# Nanobody design review: a DUF3263 domain-containing protein

The target is a DUF3263 domain-containing protein from Actinomycetes, and the sequence used here may represent a single domain of it. The binding site is formed by several helices and their adjoining loops, and mixes hydrophobic side chains with charged and polar ones.

Target sequence: MDALFNRWAPRDYLDIDAILASGRYTREQLLTIAAEHNPGFDRGMFAESLFYLRRIPDRDFTPYEVTTDAVAAMRLRFADWEQQLTN

Starting nanobody sequence: EVQLVESGGGLVQPGGSLRLSCAASGFTFGNYFMSWVRQAPGKGLEWIGRISLREIPKYNPSLKSLVTISRDNSKNTLYLQMNSLRAEDTATYYCARMAFELSLFGPAKLTHDYWGQGTTVTVSS

Modelled complex:
Amino acid sequence: MDALFNRWAPRDYLDIDAILASGRYTREQLLTIAAEHNPGFDRGMFAESLFYLRRIPDRDFTPYEVTTDAVAAMRLRFADWEQQLTN
Amino acid sequence: EVQLVESGGGLVQPGGSLRLSCAASGFTFGNYFMSWVRQAPGKGLEWIGRISLREIPKYNPSLKSLVTISRDNSKNTLYLQMNSLRAEDTATYYCARMAFELSLFGPAKLTHDYWGQGTTVTVSS
Repeated sequence: MDALFNRWAPRDYLDIDAILASGRYTREQLLTIAAEHNPGFDRGMFAESLFYLRRIPDRDFTPYEVTTDAVAAMRLRFADWEQQLTN
Repeated sequence: EVQLVESGGGLVQPGGSLRLSCAASGFTFGNYFMSWVRQAPGKGLEWIGRISLREIPKYNPSLKSLVTISRDNSKNTLYLQMNSLRAEDTATYYCARMAFELSLFGPAKLTHDYWGQGTTVTVSS
């Protein structure tokens, strides 16, 4: 039960996706802010967190009242972001 | 229950090579960063390196040319390949699981949360 290794939870992905959807910040602006405020921030480690979304099943998003289609669209956006960071 | 069991240690001559294995059970192996750490007799722990979910290794710079870390998620196994071994590489070698945390605006946290019992490597003379 100490499995709460402070891993990214479904809410974390939903929150980040909502920030980007708002248009207030671009992907690069978010990374720049993270790097400026957090000496331990690492783009490679952030890409690992984006990859981890692949391991979270759709059912874990059910408590947040999002549709399966909305989750699928979000997964595509984060996969695109991960690819961008890798290239 | 989380279990990590190292194997492949033993006596090896200077200049030799050795591959250590760590068999993992009791958790979803592919969801965790994994690490190798060693302890020479009478010395403290020395981090060797880690390998990510994406199978990307990162090494202690002083050991980078001597070691290769890999993983096989289909076999729940972590590997350490060591080459050109020297007497100073004599140590107990530990496999460890790493807890991983990243918030969007917070520092990354990697901590060792479970350890194996270790396997002993002795480089003769």

Every structure and binding effect described here is predicted by computation, not measured. Residues are numbered sequentially along each chain, without an antibody numbering scheme.

In the starting model, the binder's CDR1 and CDR2 loops meet the target helix bearing Met45, Glu48, Phe51, Tyr52 and Arg55. CDR3 spreads over target Trp8, Ile16, Ala34, Met45 and Phe46, and reaches the loop at target Asn38. Each variant is made from, and compared with, the best design up to that point, called the parent sequence.

## CDR3 from target Trp8 to target Gly40

The variant F100V/L104P is predicted to bind better than the starting design. Binder Phe100 lies against target Met45 and Ser49, whereas the smaller valine only grazes target Arg7. At binder position 104, leucine contacts target Ile16 and Phe46, while proline sits against target Trp8 and Asp12.

Other binder residues adjust: Phe105 picks up target Ile16 and Phe46, Arg54 packs against target Glu82, and Leu102 loses its contact with target Phe46 and its backbone hydrogen bond to target Trp8. Proline restricts the backbone and may favor a better-fitting loop shape, although the effects of the two changes cannot be separated. Both enter the parent sequence.

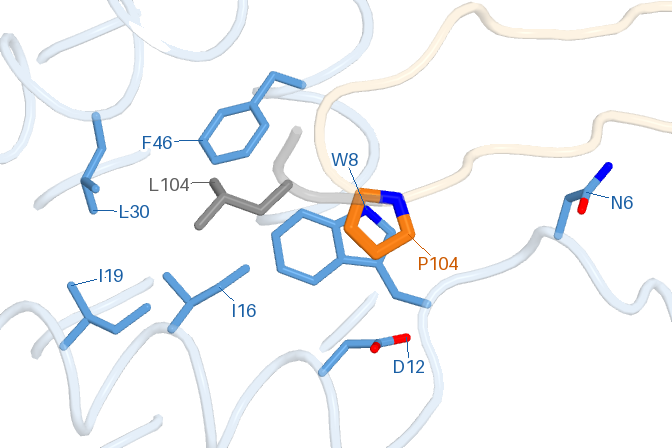
The L104P change beside target Trp8, Asp12, Ile16 and Phe46, with the old side chain in gray, the new one in orange and target residues in blue. These views use one predicted model apiece and draw its polar contacts as dashes; the text goes by what most predictions agree on, which may be fewer bonds.

P107N is predicted to destabilize the complex severely. Binder Pro107 rests on Gly40 in a target loop, and with asparagine the nanobody cannot be placed reliably, so there are no new contacts to interpret. A proline ring can lie close against glycine while stiffening its own loop, and a flexible, polar residue plausibly does neither as well. The parent sequence keeps Pro107.

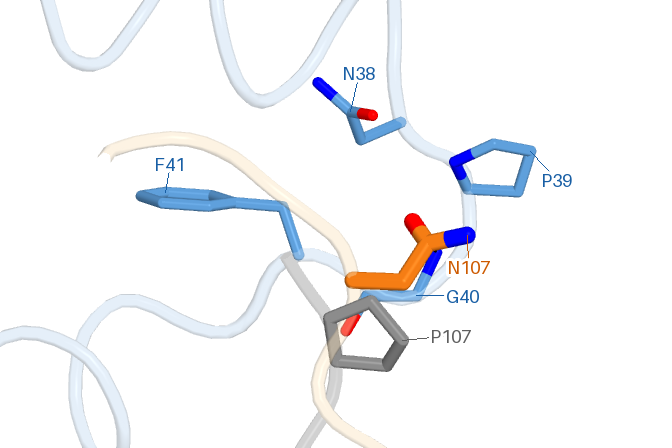
The P107N change with target Asn38, Pro39, Gly40 and Phe41.

## CDR2 at target Glu48 and Glu82

R54Y/I56L is expected to reduce affinity sharply. In the parent sequence, binder Arg54 lies along target Ala47, Glu48 and Phe51, forms a salt bridge with target Glu82 and hydrogen-bonds to target Thr86. Its backbone also bonds to target Glu48, which binder Ile56 only brushes.

The variant yields no dependable binding geometry. Tyrosine cannot supply arginine's positive charge, making R54Y the likelier cause, though neither change is tested alone. Neither is retained.

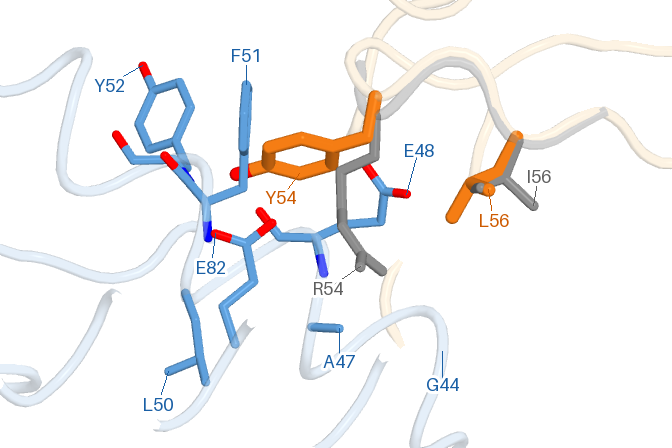
R54Y/I56L overlaid on the parent sequence's pose, near target Ala47, Glu48, Phe51 and Glu82.

## The middle of CDR3

With F105L/G106L, the nanobody is predicted to bind far worse. Binder Phe105 occupies a hydrophobic patch of target Ile16, Ala34, Phe41 and Phe46, with its backbone hydrogen-bonded to target Asn38. Binder Gly106 has only a glancing contact with target Phe41.

How the variant would sit on the target is uncertain. Removing the aromatic ring could alter the packing, while replacing glycine could crowd the loop or forbid a backbone turn, and this pair alone cannot distinguish those explanations. The parent sequence stays as it is.

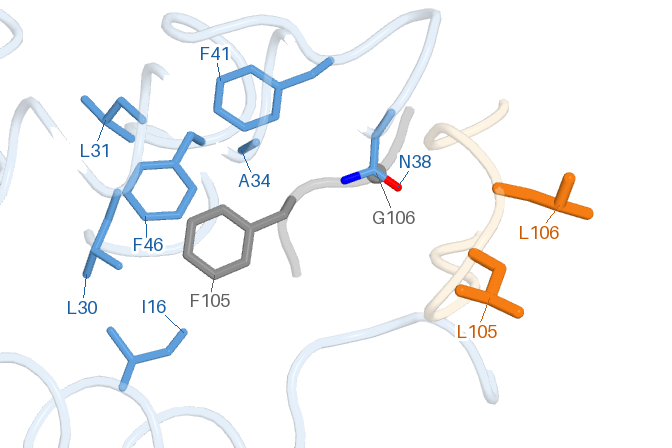
F105L/G106L superimposed on the parent sequence's pose, among target Ile16, Leu30, Ala34, Asn38, Phe41 and Phe46.

S103Y leaves predicted binding about the same. Binder residue 103 hydrogen-bonds to target Trp8 through the backbone with either side chain. Tyrosine adds packing against target Arg7, while binder Leu53 and Arg54 lose their backbone hydrogen bonds to target Glu48. The gain and losses may offset each other, and Ser103 is kept.

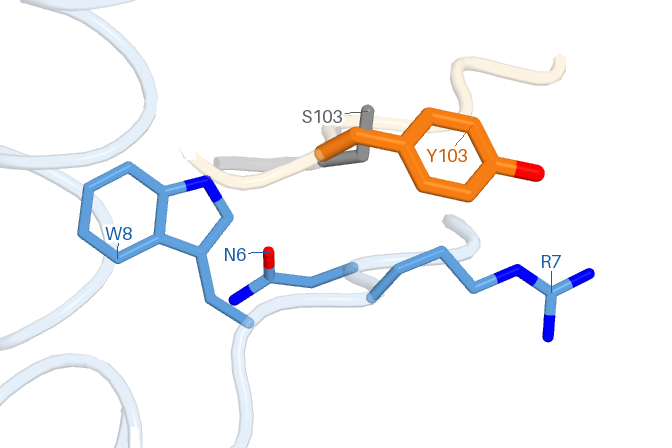
The S103Y change next to target Asn6, Arg7 and Trp8.

L102G is expected to enhance affinity. Binder Leu102 lies against the charged target Glu48, whereas glycine makes only light contact with target Arg7 and Trp8. The gains appear in its neighbors: binder Val100 now packs against target Trp8, and binder Pro104 reaches target Phe46 and Ser49. Binder Arg54 gives up its packing on target Glu82.

A reasonable inference is that less bulk, or glycine's greater backbone freedom, lets the rest of CDR3 settle more closely. A residue can thus help a design while making little contact itself. L102G joins the parent sequence.

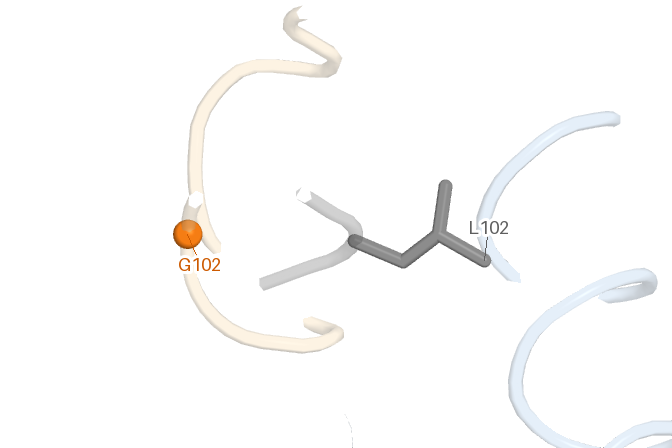
The L102G change, with the previous binder laid onto the new pose.

## CDR1, CDR2 and the target's aromatic residues

L53F, in CDR2, is predicted to destabilize the complex. Binder Leu53 nestles against target Phe51 and Tyr52 and makes a backbone hydrogen bond to target Glu48. Phenylalanine keeps these interactions and adds packing on target Trp8 and Glu48.

In CDR3, however, binder Pro107 loses contact with target Asn38, and binder Leu110 with target Met45. The larger ring may fit locally at some cost to the overall seating of the nanobody. Leu53 stays.

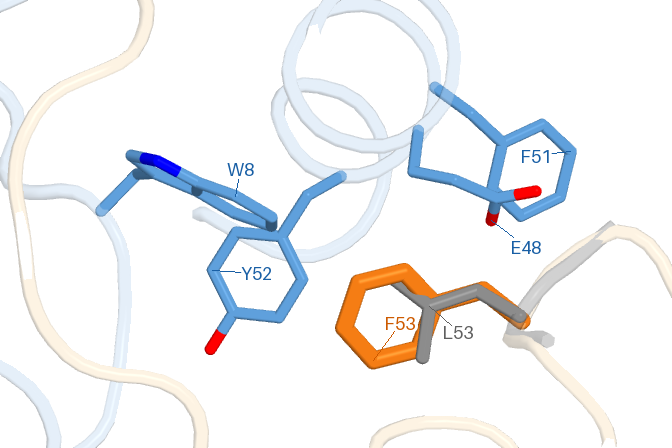
The L53F change among target Trp8, Glu48, Phe51 and Tyr52.

Y32K, in CDR1, is expected to have little effect on affinity. Binder Tyr32 has no persistent target contact in the parent sequence, and lysine merely skims target Phe5. Binder Pro107 again loses target Asn38, suggesting that this contact alone is not decisive. The added charge finds no evident partner, and the change is not adopted.

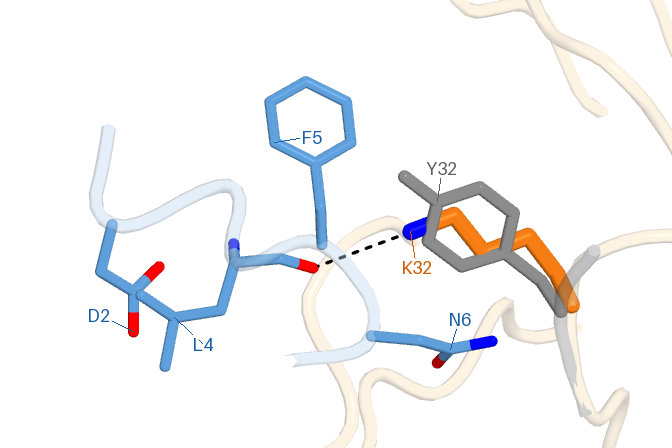
The Y32K change near target Asp2, Leu4, Phe5 and Asn6.

## CDR3 and the neighboring loops across the site

L53H/P107E is predicted to bind much worse. Binder Leu53 normally contacts target Phe51 and Tyr52, and binder Pro107 contacts target Asn38 and Gly40, but the variant has no trustworthy placement for comparison.

Histidine brings polarity to an aromatic surface, and glutamate replaces a rigid ring with a flexible, charged chain. Given the result for P107N, losing proline could be enough to explain the outcome, while the contribution of L53H remains unknown. Both changes are set aside.

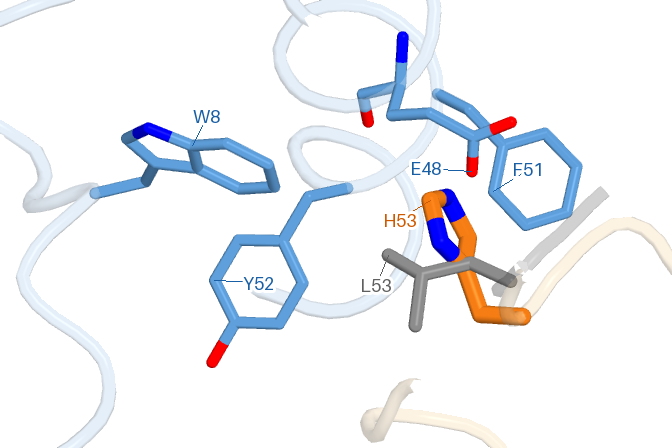
L53H, with the variant laid onto the parent sequence's pose, beside target Trp8, Glu48, Phe51 and Tyr52.

For V100N, the predicted stability of the complex is essentially unchanged. Binder Val100 touches target Trp8 and Met45, and asparagine retains only the tryptophan contact. Meanwhile, binder Gly102 gains a backbone hydrogen bond to target Trp8. Position 100 appears to accept a compact side chain whether polar or hydrophobic, and the parent sequence keeps valine.

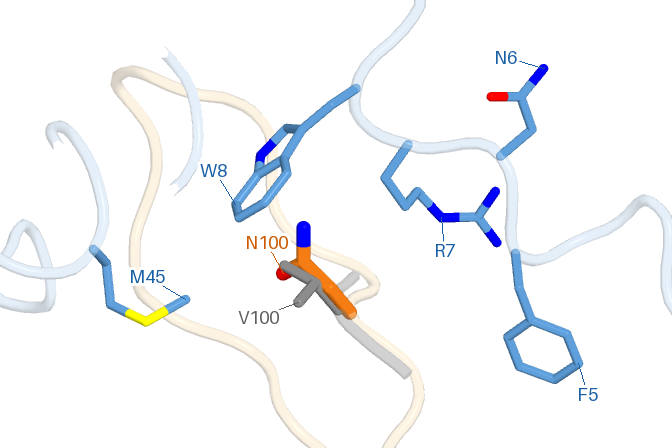
The V100N change with target Phe5, Arg7, Trp8 and Met45.

N31D/P104V is expected to reduce affinity. In CDR1, binder Asp31 preserves asparagine's packing on target Tyr52 and Arg55 and replaces its hydrogen bond to that arginine with a salt bridge. Binder Gly30, however, loses its backbone hydrogen bond to the same residue.

In CDR3, binder Val104 keeps proline's contacts with target Trp8, Asp12, Ile16, Phe46 and Ser49, adding target Tyr13 and a backbone hydrogen bond to target Asp12. These contacts do not readily explain the decline. Lost proline rigidity or the cost of partly burying aspartate could contribute, and neither change is carried forward.

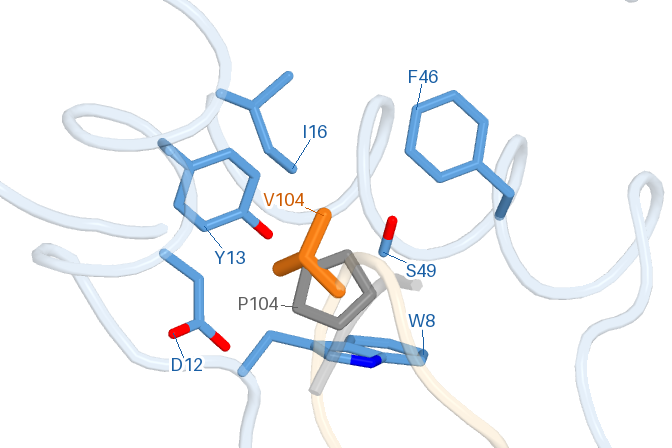
The P104V change surrounded by target Trp8, Asp12, Tyr13, Ile16, Phe46 and Ser49.

The Y32A/E101D variant is predicted to bind about as well as the parent sequence. Binder Ala32 meets target Phe5 where tyrosine has no steady contact, and binder Asp101 packs against target Arg7, which glutamate only grazes. Binder Asn31 and Arg97 also gain contact with target Phe5, and binder Val100 forms a backbone-to-backbone hydrogen bond with it. Closer engagement of this target loop brings no clear predicted benefit, so the pair is not retained.

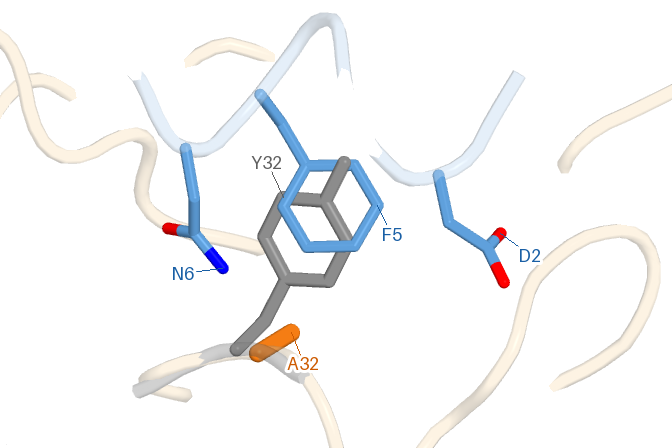
The Y32A change beside target Asp2, Phe5 and Asn6.

A108S is predicted neither to stabilize nor to destabilize the complex appreciably. Both alanine and serine at this CDR3 position rest against target Met45, although the variant lacks alanine's backbone-to-backbone hydrogen bond with target Gly40. Serine is probably small enough to preserve the fit. Ala108 remains in the parent sequence.

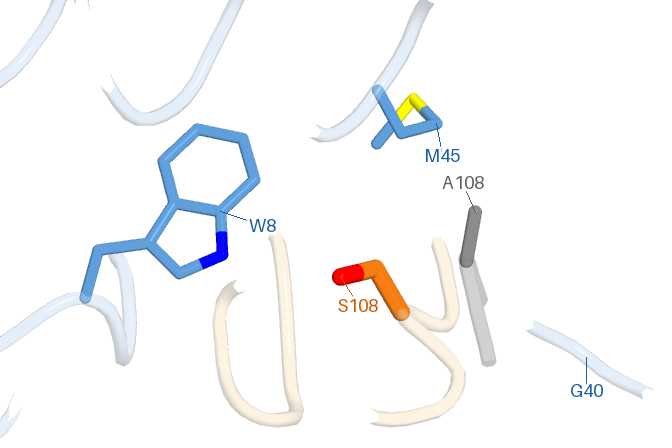
The A108S change with target Trp8, Gly40 and Met45.

Expected affinity holds roughly steady with G30S/S52T. Binder Ser30 keeps glycine's backbone hydrogen bond to target Arg55 and adds a side-chain bond to it. Binder Thr52, like serine, packs against and hydrogen-bonds to target Glu48, consistent with both carrying a hydroxyl group.

Elsewhere, binder Leu110 loses target Met45. That loss may balance the new hydrogen bond, or the bond may be worth little in competition with water. The parent sequence is unchanged.

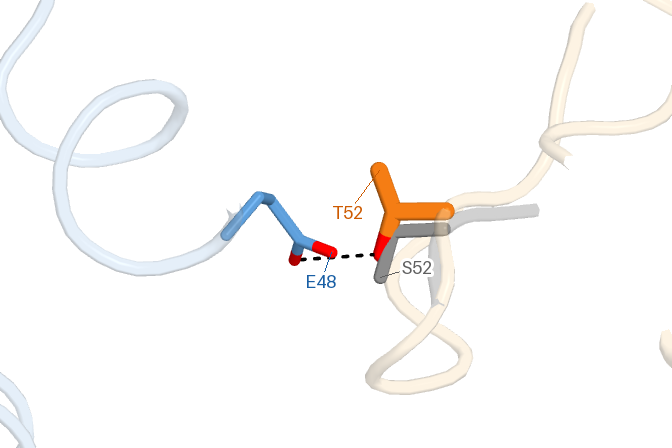
The S52T change next to target Glu48.

F105L on its own is predicted to stabilize the complex. Binder Leu105 retains phenylalanine's contacts with target Ile16, Leu30, Ala34 and Phe46, along with the backbone hydrogen bond to target Asn38, and gives up only target Phe41. Since no contact is gained, the explanation may be that a smaller, branched side chain fits this hydrophobic patch with less strain. F105L becomes part of the parent sequence.

This result also points to G106L as the likely problem in F105L/G106L. The comparison is imperfect, because that earlier variant still carries binder Leu102.

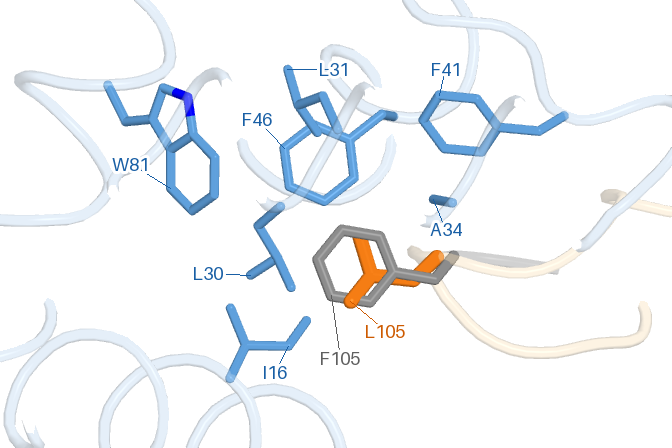
The F105L change among target Ile16, Leu30, Leu31, Ala34, Phe41 and Phe46.

## CDR2 and the base of CDR3

R50M makes no appreciable difference to predicted binding. Binder Arg50, in CDR2, just reaches target Met45, while methionine has no lasting target contact. Binder Val100 gains packing on target Met45. The positive charge at binder position 50 seems dispensable, but removing it offers no advantage, and arginine stays.

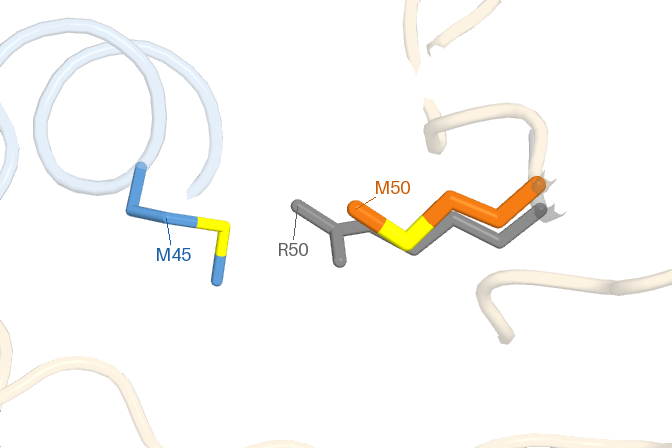
The R50M change near target Met45.

Y114F is likewise expected to leave affinity about where it is. Neither ring at this position, at the base of CDR3, makes a sustained contact with the target, so the missing hydroxyl presumably has no interface role. The parent sequence retains Tyr114.

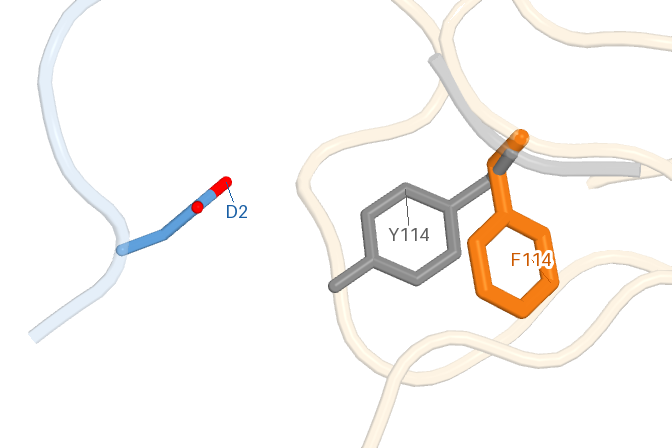
The Y114F change with target Asp2.

L53F, now made in the parent sequence containing Leu105, is again predicted to bind worse. As before, phenylalanine keeps leucine's contacts with target Phe51 and Tyr52 and the backbone hydrogen bond to target Glu48, while adding packing on target Trp8 and Glu48. Binder Tyr32 also gains a hydrogen bond to target Arg7.

This time CDR3 loses no contacts, so the earlier losses there cannot explain both results. Crowding by the larger ring is plausible, but the contacts do not demonstrate it. Leu53 is kept.

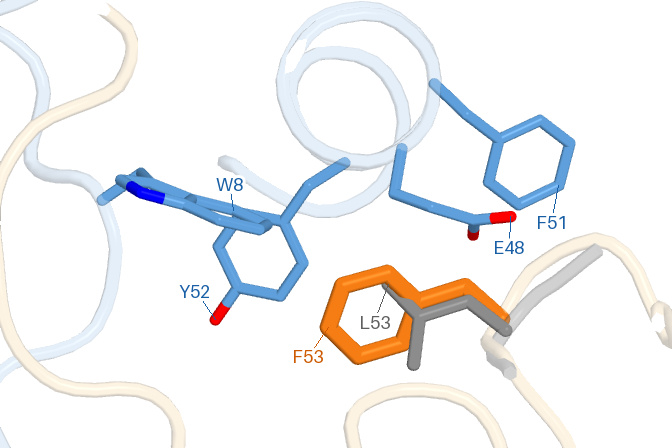
The L53F change beside target Trp8, Glu48, Phe51 and Tyr52.

## The whole interface

The best design in the series carries F100V/L102G/L104P/F105L, all in CDR3. It is predicted to bind far better than the starting nanobody, and its interface is modelled with confidence.

Final nanobody sequence: EVQLVESGGGLVQPGGSLRLSCAASGFTFGNYFMSWVRQAPGKGLEWIGRISLREIPKYNPSLKSLVTISRDNSKNTLYLQMNSLRAEDTATYYCARMAVEGSPLGPAKLTHDYWGQGTTVTVSS

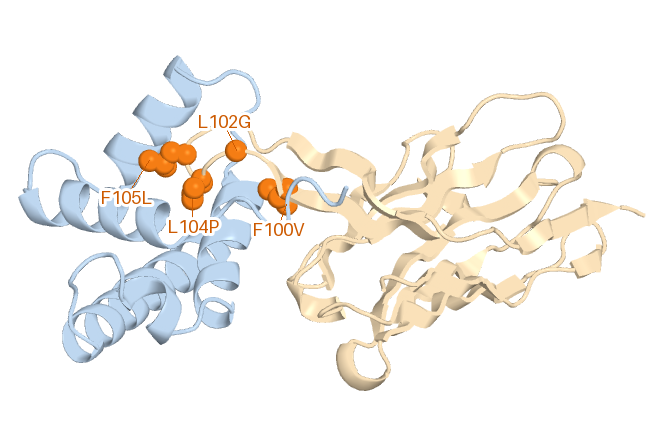
The whole final complex, with the target in pale blue, the binder in pale orange and the side chains that differ from the start as orange spheres.

The predictions favor a CDR3 that covers the target's hydrophobic surface with modestly sized side chains. Binder Pro104 sits against target Trp8, Asp12, Ile16, Phe46 and Ser49, and leucine is preferred over phenylalanine at binder position 105, beside target Leu30 and Ala34. Glycine is preferred over leucine at binder position 102, and position 100 accepts valine or asparagine. Support for binder Pro104, and for removing binder Phe100, comes only from paired changes. Binder Pro107 covers the target loop at Asn38 and Gly40, while binder Ala108 and Leu110 rest on target Met45.

Along the helix bearing target Glu48, the favored design combines polar anchors with hydrophobic packing. It has a small hydroxyl side chain at binder position 52 for that glutamate, leucine at 53 for target Phe51 and Tyr52, and arginine at 54 for target Glu82 and Thr86. Binder Gly30 and Asn31 hydrogen-bond to target Arg55, and binder Phe33, which is never varied, lies against target Met45 and Glu48.

The changes tried at binder positions 30, 32, 50, 52, 101, 103, 108 and 114 make little predicted difference. The predictions argue against replacing binder Pro107 with a polar residue or enlarging Leu53 to phenylalanine and, on the evidence of paired changes, against losing binder Arg54 or adding bulk at binder Gly106. Overall, they favor keeping the CDR2 anchors and letting a compact CDR3 fit closely, and they do not reliably reward extra contacts.